Substitutions in a minibinder against an Imm33-like domain-containing protein

The target was an Imm33-like domain-containing protein from Pseudomonadota.

Target sequence: MNINEIQANICLKFGSDLCEIDPNGKIGIALASLNLSPIYGVRVKPENGTEGWYIWAGERSDEHDFFQPVHAAHIIDLLPEAAPYLALEPGYKFIIDRDGYEDVWRDEEGGVLSNNKDLN

Starting binder sequence: DEEEEEEREELLRELRKAKRTARRLFFDPPGDKEFREKVDRIKKKIRYYLREIKKAISSGSSSKKIRKALRILLRLIEELKELMKEKSQ

Structure prediction before any mutation:
């Protein structure tokens, strides 16, 4: 099953429209800790060349440089566990790990991260 | 049968509340590095019990078995709440 089919299945499973990611669009990813667990994802409204995704593993930090911009095409190599979820529409969040934990939901307010609005 | 269905509905409501609390606690970062390992161990246990309860519900396990696991989950959530409260400086 290719990644497009996997992403469509995840969107169907969790009641999301299919919002394909532009491979040349950017996502925010915390590169330093991707081997940790769990893996978190939040999608906000895409703006200014971003796809709206912010992804990290383990502990999130409020430090300015915690997230680095990465072209979305690279996520399959960097963090393949997250790739199935990347077509979820803005407002979705997920928490997954490598042991079968999966929690996916949509916030009413479009997936705003807690107090850290600066993912934009 | 009706009593069993009512108990299962109550369990589902409590589980949804517990899951919302866990989501909030998971997204709230710990402050101190030495504290981090203790928090991570509890969060891992919480994820384990959430997954096991989901499996038990899907497989039709009895309400008594699910209630036992839920009780453990709620204790872990309370323990995590207290730890995060101590980290608030």
């Amino acid at each position: 099953m290719n990644i497009n089919e996997i992403q469509a299945n995840i969107c169907l499973k969790f009641g999301s429209d299919l919002c394909e990611i532009d491979p040349n669009g950017k996502i925010g990813i915390a590169l330093a800790s991707l081997n940790l667990s769990p893996i978190y994802g939040v999608r906000v409204k895409p703006e200014n060349g971003t796809e709206g995704w912010y992804i990290w593993a383990g502990e999130r930090s409020d430090e300015h440089d915690f997230f680095q911009p990465v072209h979305a095409a690279h996520i399959i190599d960097l963090l393949p566990e997250a790739a199935p979820y990347l077509a979820l529409e803005p407002g979705y969040k997920f928490i997954i790990d490598r042991d079968g934990y999966e929690d996916v939901w949509r916030d009413e307010e479009g997936g705003v991260l807690s107090n850290n609005k600066d993912l934009n | 049968d009706e009593e069993e269905e009512e108990e299962r509905e109550e369990l589902l409501r409590e589980l949804r509340k517990a899951k919302r609390t866990a989501r909030r606690l998971f997204f709230d970062p710990p402050g101190d590095k030495e504290f981090r390992e203790k928090v991570d161990r509890i969060k891992k246990k919480i994820r384990y019990y959430l997954r096991e309860i989901k499996k038990a519900i899907s497989s039709g396990s009895s309400s008594k078995k699910i209630r036992k696991a839920l009780r453990i989950l709620l204790r872990l959530i309370e323990e995590l709440k207290e730890l995060m409260k101590e980290k608030s400086q």

Every structure and binding outcome here was predicted by computation, and none was measured.

Trial 1 changed the starting binder by R to G at position 23 in helix 1 and, in helix 2, R to H at 36, R to Y at 47 and L to M at 50. Binder R23 and R47 had formed salt bridges with target D103 and D97, while R36 and L50 lay against target E59 and Y101. The predicted consequence for complex formation was a large loss. The variant could not be placed reliably on the target. Removing three arginines facing acidic residues was a plausible cause, and the starting design remained the current lead.

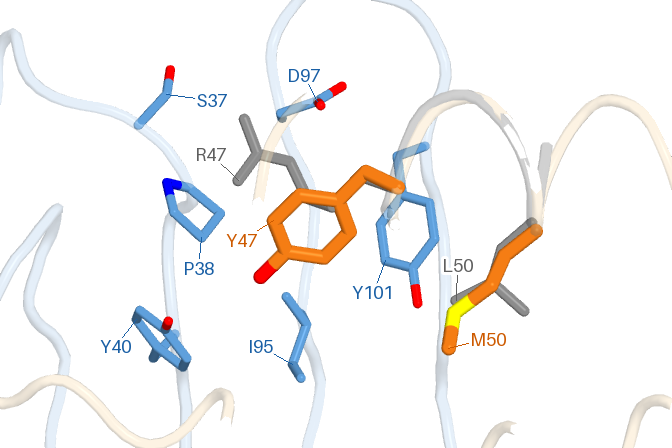
R to Y at position 47 and L to M at 50, overlaid on the earlier pose near target P38, D97 and Y101, with old side chains gray, new ones orange and target residues blue. Dashes in these pictures mark polar contacts in a single prediction; the text goes by what most predictions agree on, which may be fewer bonds.

Trial 2 substituted V to I at position 39, a helix 2 site without stable target contact. With this substitution, the binder's predicted affinity slipped. Isoleucine made no lasting contact either, so the interface did not explain the result.

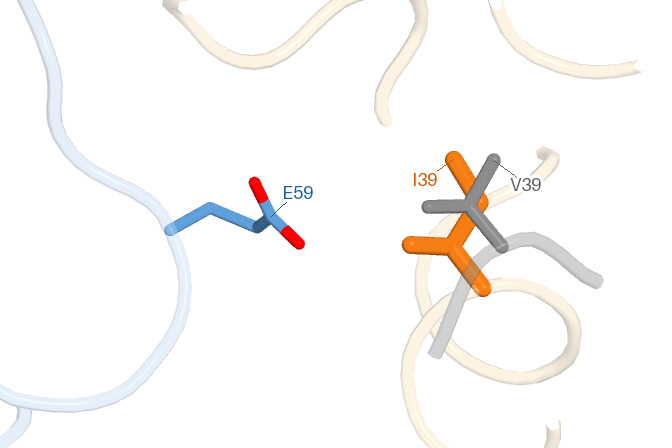
V to I at position 39, shown with target E59.

Trial 3 combined K to R at position 19 and F to W at 27, both in helix 1. Binder K19 had grazed target D103, and F27 had sat against target strand residues Y40, V42, W56, I95 and W105. Next to the current lead, the variant was predicted to bind better, and both substitutions were kept. Binder R19 settled against target D103, while W27 retained the old contacts and added target K93. The larger ring may have covered this hydrophobic patch more fully, though either substitution could have supplied the gain.

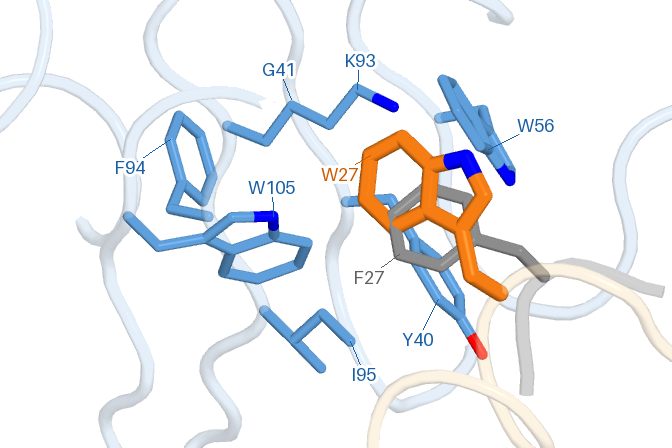
F to W at position 27, among target Y40, W56, K93, I95 and W105.

Trial 4 made R to K at position 23 and L to S at 50. Binder R23 had paired with target D103 and leaned on target W105, and L50 had touched target Y101. The variant showed a large loss in predicted affinity and had no dependable docking position. Lysine preserved the charge but lacked arginine's flat guanidinium group, and serine gave up a hydrophobic surface, so either could have mattered.

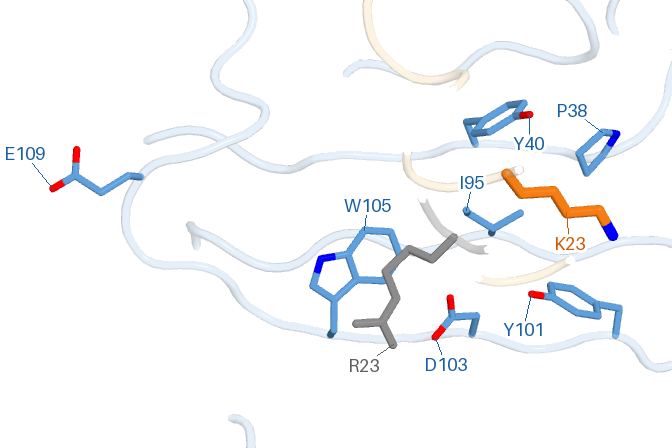
R to K at position 23, near target Y40, I95, D103 and W105.

Trial 5 made R to K at position 20, R to H at both 23 and 36, and L to P at 50. Binder R20 had no regular partner, R23 and R36 formed salt bridges with target D103 and E59, and L50 met target Y101. The computed effect on complex formation was a loss. The binder docked differently, with H23 against target P38, I95 and Y101, while its K20 and H36 made only glancing contacts and P50 no stable ones. The missing salt bridges and a helix-disrupting proline were both plausible causes.

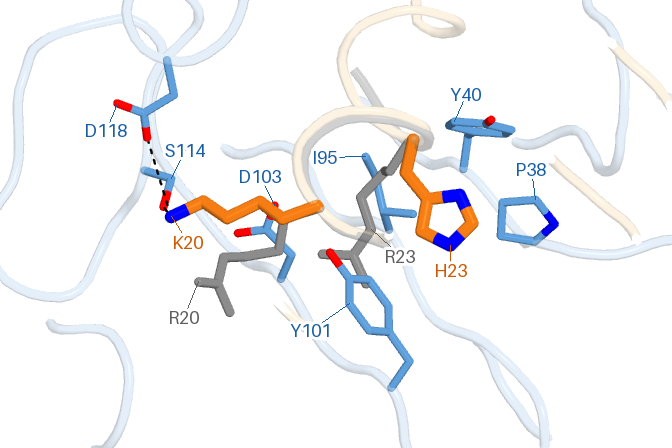
R to H at position 23 and R to K at 20, with the old binder overlaid on the new pose near target P38, I95, Y101 and D103.

Trial 6 made R to H at position 8, L to Q at 11 and R to E at 13 in helix 1, plus I to T at 42 in helix 2. None of the old residues had consistently touched the target. Where these substitutions were made, modelled affinity fell. The new residues also lacked stable contacts, leaving no direct explanation, although replacing two hydrophobic side chains with polar ones might have loosened the binder's fold.

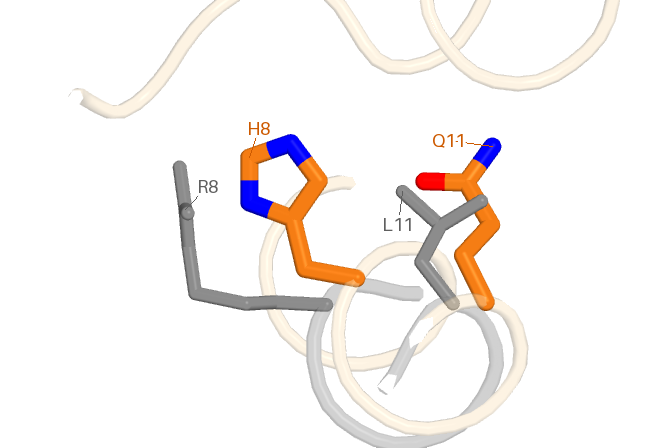
R to H at position 8 and L to Q at 11, with no target residue close enough to draw.

Trial 7 substituted R to Q at position 36, where the arginine had formed a salt bridge with E59 in a target loop. Compared with the current lead, the variant was expected to bind worse. Glutamine still touched target E59 and hydrogen-bonded to it, suggesting that a neutral partner did not replace the charge attraction in this design.

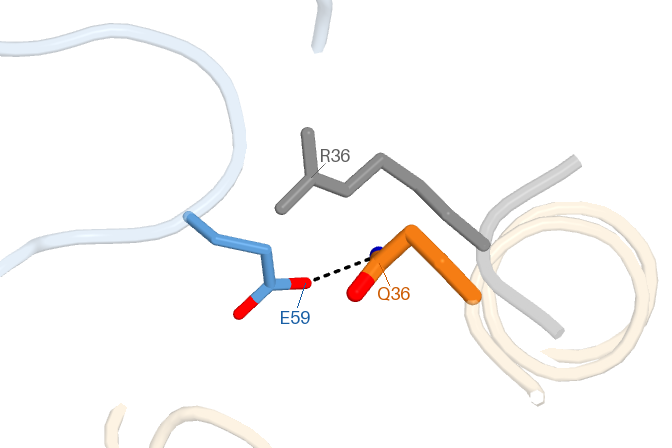
R to Q at position 36, beside target E59.

Trial 8 made D to E at position 28, in the loop after helix 1, and S to K at 58 in helix 2. Neither site had a persistent target contact. The variant gave a gain in predicted affinity and became the current lead. The new side chains found no stable partners, so the cause was unclear. Elsewhere, binder R19 gained a salt bridge with target D103, binder R36 lost its bridge with target E59, and binder D40 came close to that same glutamate.

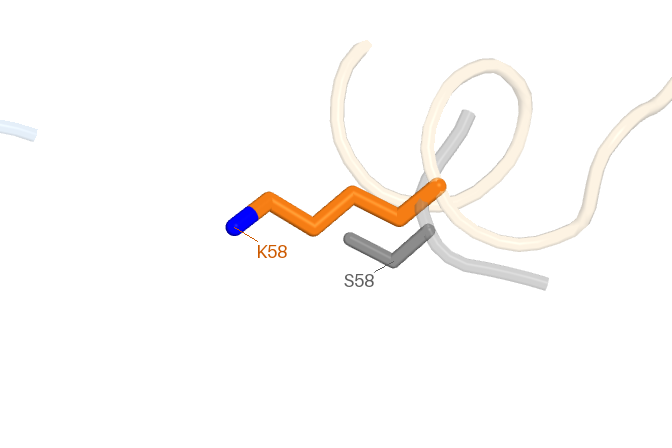
S to K at position 58, with no target residue within drawing range.

Trial 9 made R to E at position 23 and R to I at 47. These arginines had paired with target D103 and D97, with binder R47 also resting on target P38 and Y101. For complex formation, the prediction was a large loss. The binder shifted, its E23 touching target P38 and I95 and hydrogen-bonding to target Y40, while its I47 had no steady partner. Binder R19 switched from target D103 to D97, and binder F26 lost its backbone hydrogen bond to target Y40. The rearrangement apparently failed to compensate for the two arginines.

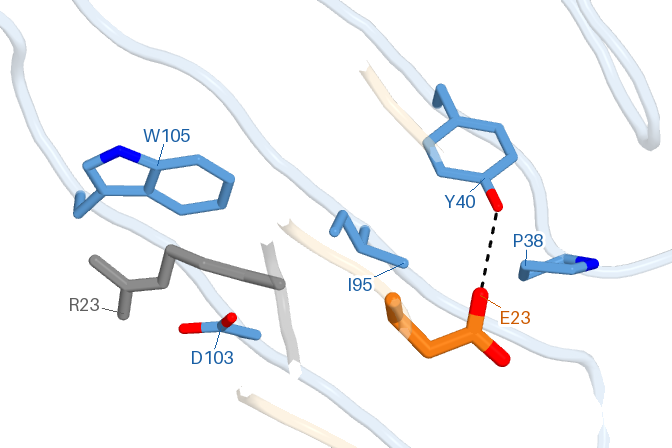
R to E at position 23, with target P38, Y40, I95, D103 and W105.

Trial 10 substituted R to Y at position 23 alone, replacing the partner of target D103 and W105. Here the binder's predicted affinity was roughly preserved, and the current lead stayed. In a shifted pose, the tyrosine lay against target P38, I95 and Y101 and made a backbone hydrogen bond to target Y40, as binder F26 lost its own. Binder R19 left target D103 and joined binder R16 against target Y101. These new contacts seemed to offset the lost salt bridges.

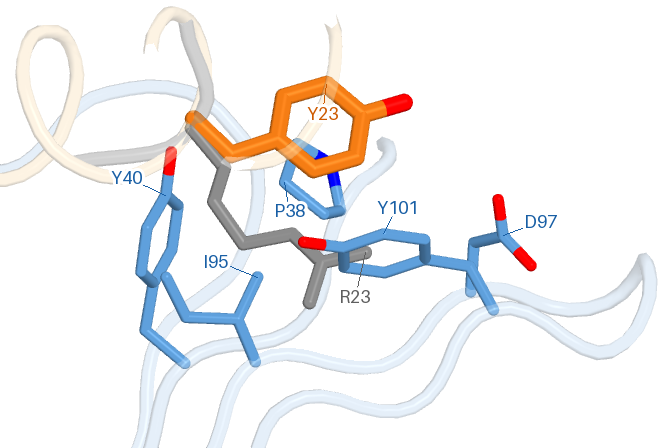
R to Y at position 23, with the old binder overlaid on the new pose near target P38, Y40, I95 and Y101.

Trial 11 made R to K at position 19, P to Q at loop position 30, R to N at 36 and R to K at 47. Binder R19 had paired with target D103, P30 and R36 had touched target E59, and R47 had engaged target P38, D97 and Y101. Next to the current lead, the variant was predicted to bind far worse. Both lysines kept their salt bridges and binder Q30 still met target E59, but binder K47 lost target P38 and N36 only brushed target E59. Keeping those charge pairs was evidently insufficient, though no single substitution could be blamed.

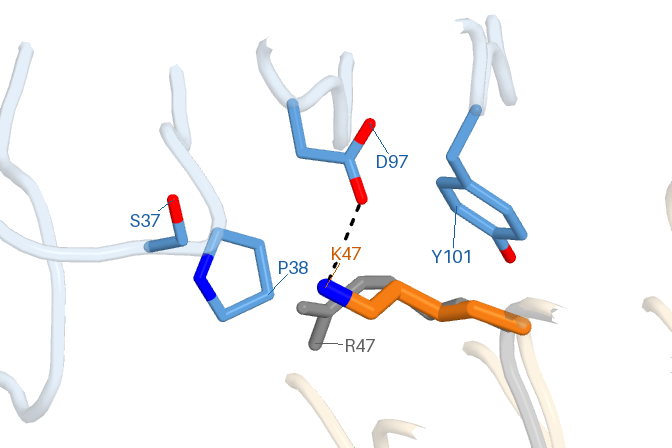
R to K at position 47, near target S37, P38, D97 and Y101.

Trial 12 made R to M at position 23 and R to V at 47, replacing the salt bridge partners of target D103 and D97. The result was a large loss in computed affinity, and no convincing bound arrangement emerged. Neither hydrophobic side chain could pair with an aspartate, which probably left the binder poorly anchored.

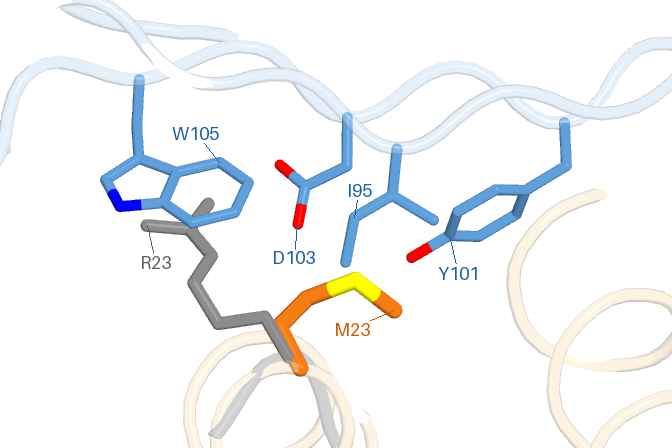
R to M at position 23, overlaid on the earlier pose near target I95, Y101, D103 and W105.

Trial 13 substituted D to T at position 40 in helix 2, where the aspartate had sat near the likewise negative target E59. The predicted consequence for complex formation was a gain, and the substitution was carried forward. Threonine only skimmed target E59, so the benefit probably came from relieving charge repulsion.

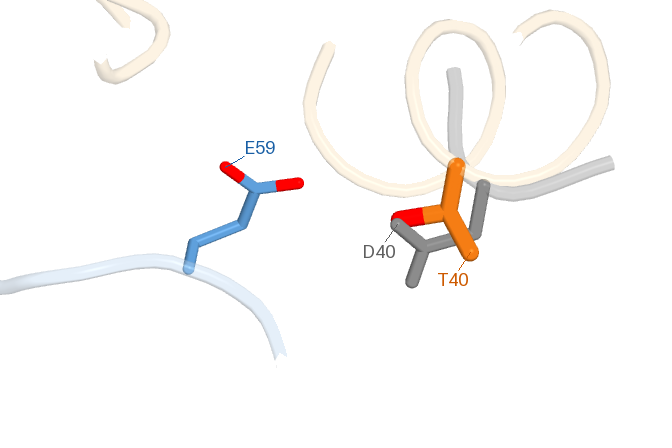
D to T at position 40, beside target E59.

Trial 14 changed helix 2 by R to Y at position 36, R to V at 47, R to N at 51 and K to V at 54. Binder R36 had touched target E59, R47 had paired with target D97, R51 had hydrogen-bonded to the backbone of target D99, and K54 had no stable partner. With these substitutions, predicted affinity dropped steeply. The pose shifted, leaving binder Y36 on target E59, binder V47 and N51 on target Y101, and binder V54 unengaged. Losing the salt bridge, the hydrogen bond and four positive charges likely suited this acidic surface poorly.

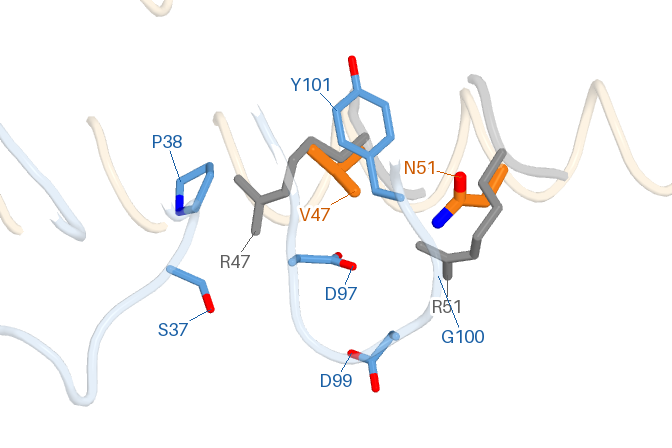
R to N at position 51 and R to V at 47, near target P38, D97, D99, G100 and Y101.

Trial 15 substituted R to K at position 51, where arginine had lain against target D99 and G100 and bonded to the backbone of the former. The variant was predicted to bind about as well as the current lead and was not adopted. Lysine kept the hydrogen bond and the contact with target G100, suggesting that either long, basic side chain could serve.

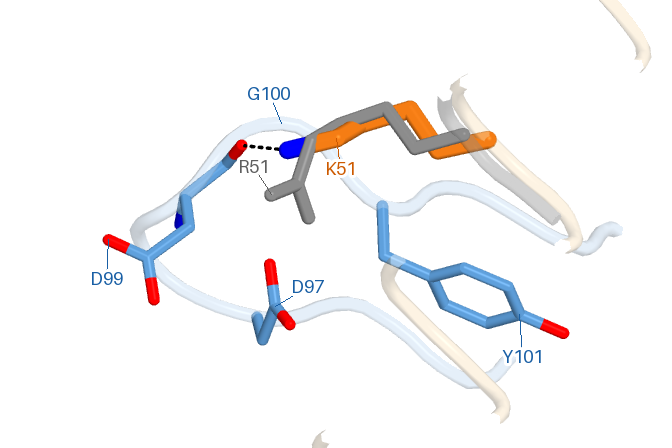
R to K at position 51, with target D97, D99, G100 and Y101.

Trial 16 combined L to F at position 15 in helix 1, R to K at 51 and I to L at 57 in helix 2, and S to D at loop position 62. Only binder R51 had consistently touched the target, at D99 and G100. The variant yielded a gain in predicted affinity and became the current lead. Binder F15 rested on target L119, which binder L57 also grazed, while K51 kept its hydrogen bond and added target Y101. Hydrogen bonds involving the backbone also appeared from binder W27 to target R60 and from binder K54 to target E102 and N120. Since the position 51 substitution had been neutral alone, the new contacts near the target's C terminus offered a likelier explanation, though none was isolated.

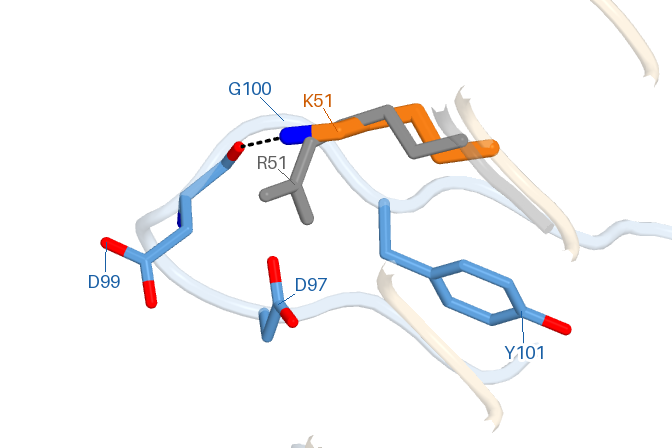
R to K at position 51, shown beside target D97, D99, G100 and Y101.

Trial 17 made R to L at position 23, E to N at 28, R to W at 36 and K to E at 44 in helix 2. Binder R23 had engaged target D103 and W105, E28 and R36 had lightly touched target E59, and K44 had brushed target D99. The modelled effect on complex formation was a large loss. In a different pose, binder L23 met target I95 and Y101, binder N28 grazed target R60 and S114, and binder W36 and E44 had no lasting contacts. The lost salt bridge and reduced positive charge may both have contributed.

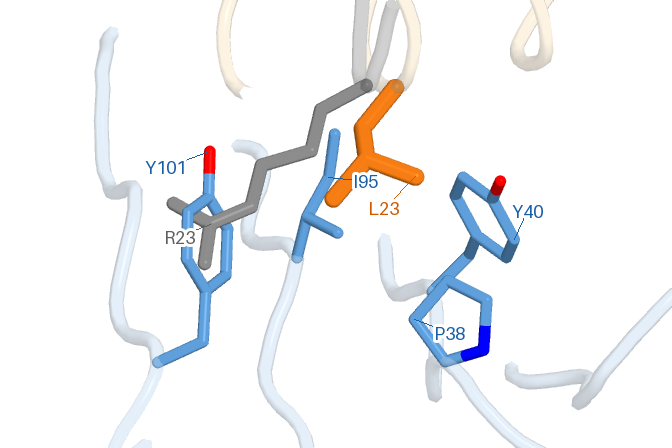
R to L at position 23, with the old binder overlaid on the new pose near target P38, Y40, I95 and Y101.

The best design overall came from trial 16 and was predicted to bind far better than the start. It carried L to F at position 15, K to R at 19, F to W at 27, D to E at 28, D to T at 40, R to K at 51, I to L at 57, S to K at 58 and S to D at 62.

Final binder sequence: DEEEEEEREELLREFRKARRTARRLFWEPPGDKEFREKVTRIKKKIRYYLKEIKKALKSGSDSKKIRKALRILLRLIEELKELMKEKSQ

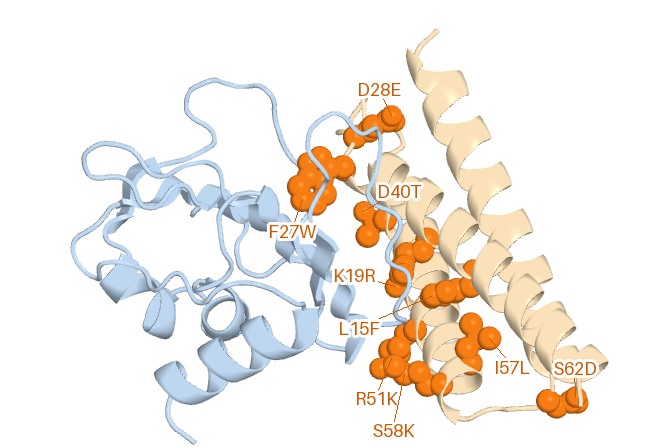
The whole final complex, with the target pale blue, the binder pale orange and side chains that differ from the start as orange spheres.

Taken together, the predictions favored an aromatic center flanked by basic side chains. Binder F26 and W27 covered the target's hydrophobic strand surface around Y40 and I95, and binder L50 lay on target Y101. Arginines at binder positions 19 and 23 faced target D103, another at 47 paired with target D97, and either arginine or lysine at 51 reached the backbone of target D99. Tyrosine was tolerated at 23, with a shifted pose. The best design also engaged the target's C-terminal loop around K117, L119 and N120 through hydrophobic binder L12 and F15 and basic binder R16, K54 and K58.

Near target E59, the predictions favored arginine over glutamine at binder position 36 and neutral threonine over aspartate at 40. They disfavored placing like charges together there and stripping several basic residues from the interface. Every variant that replaced binder R47 was predicted to bind far worse, always alongside other substitutions, so keeping that arginine was the safer choice.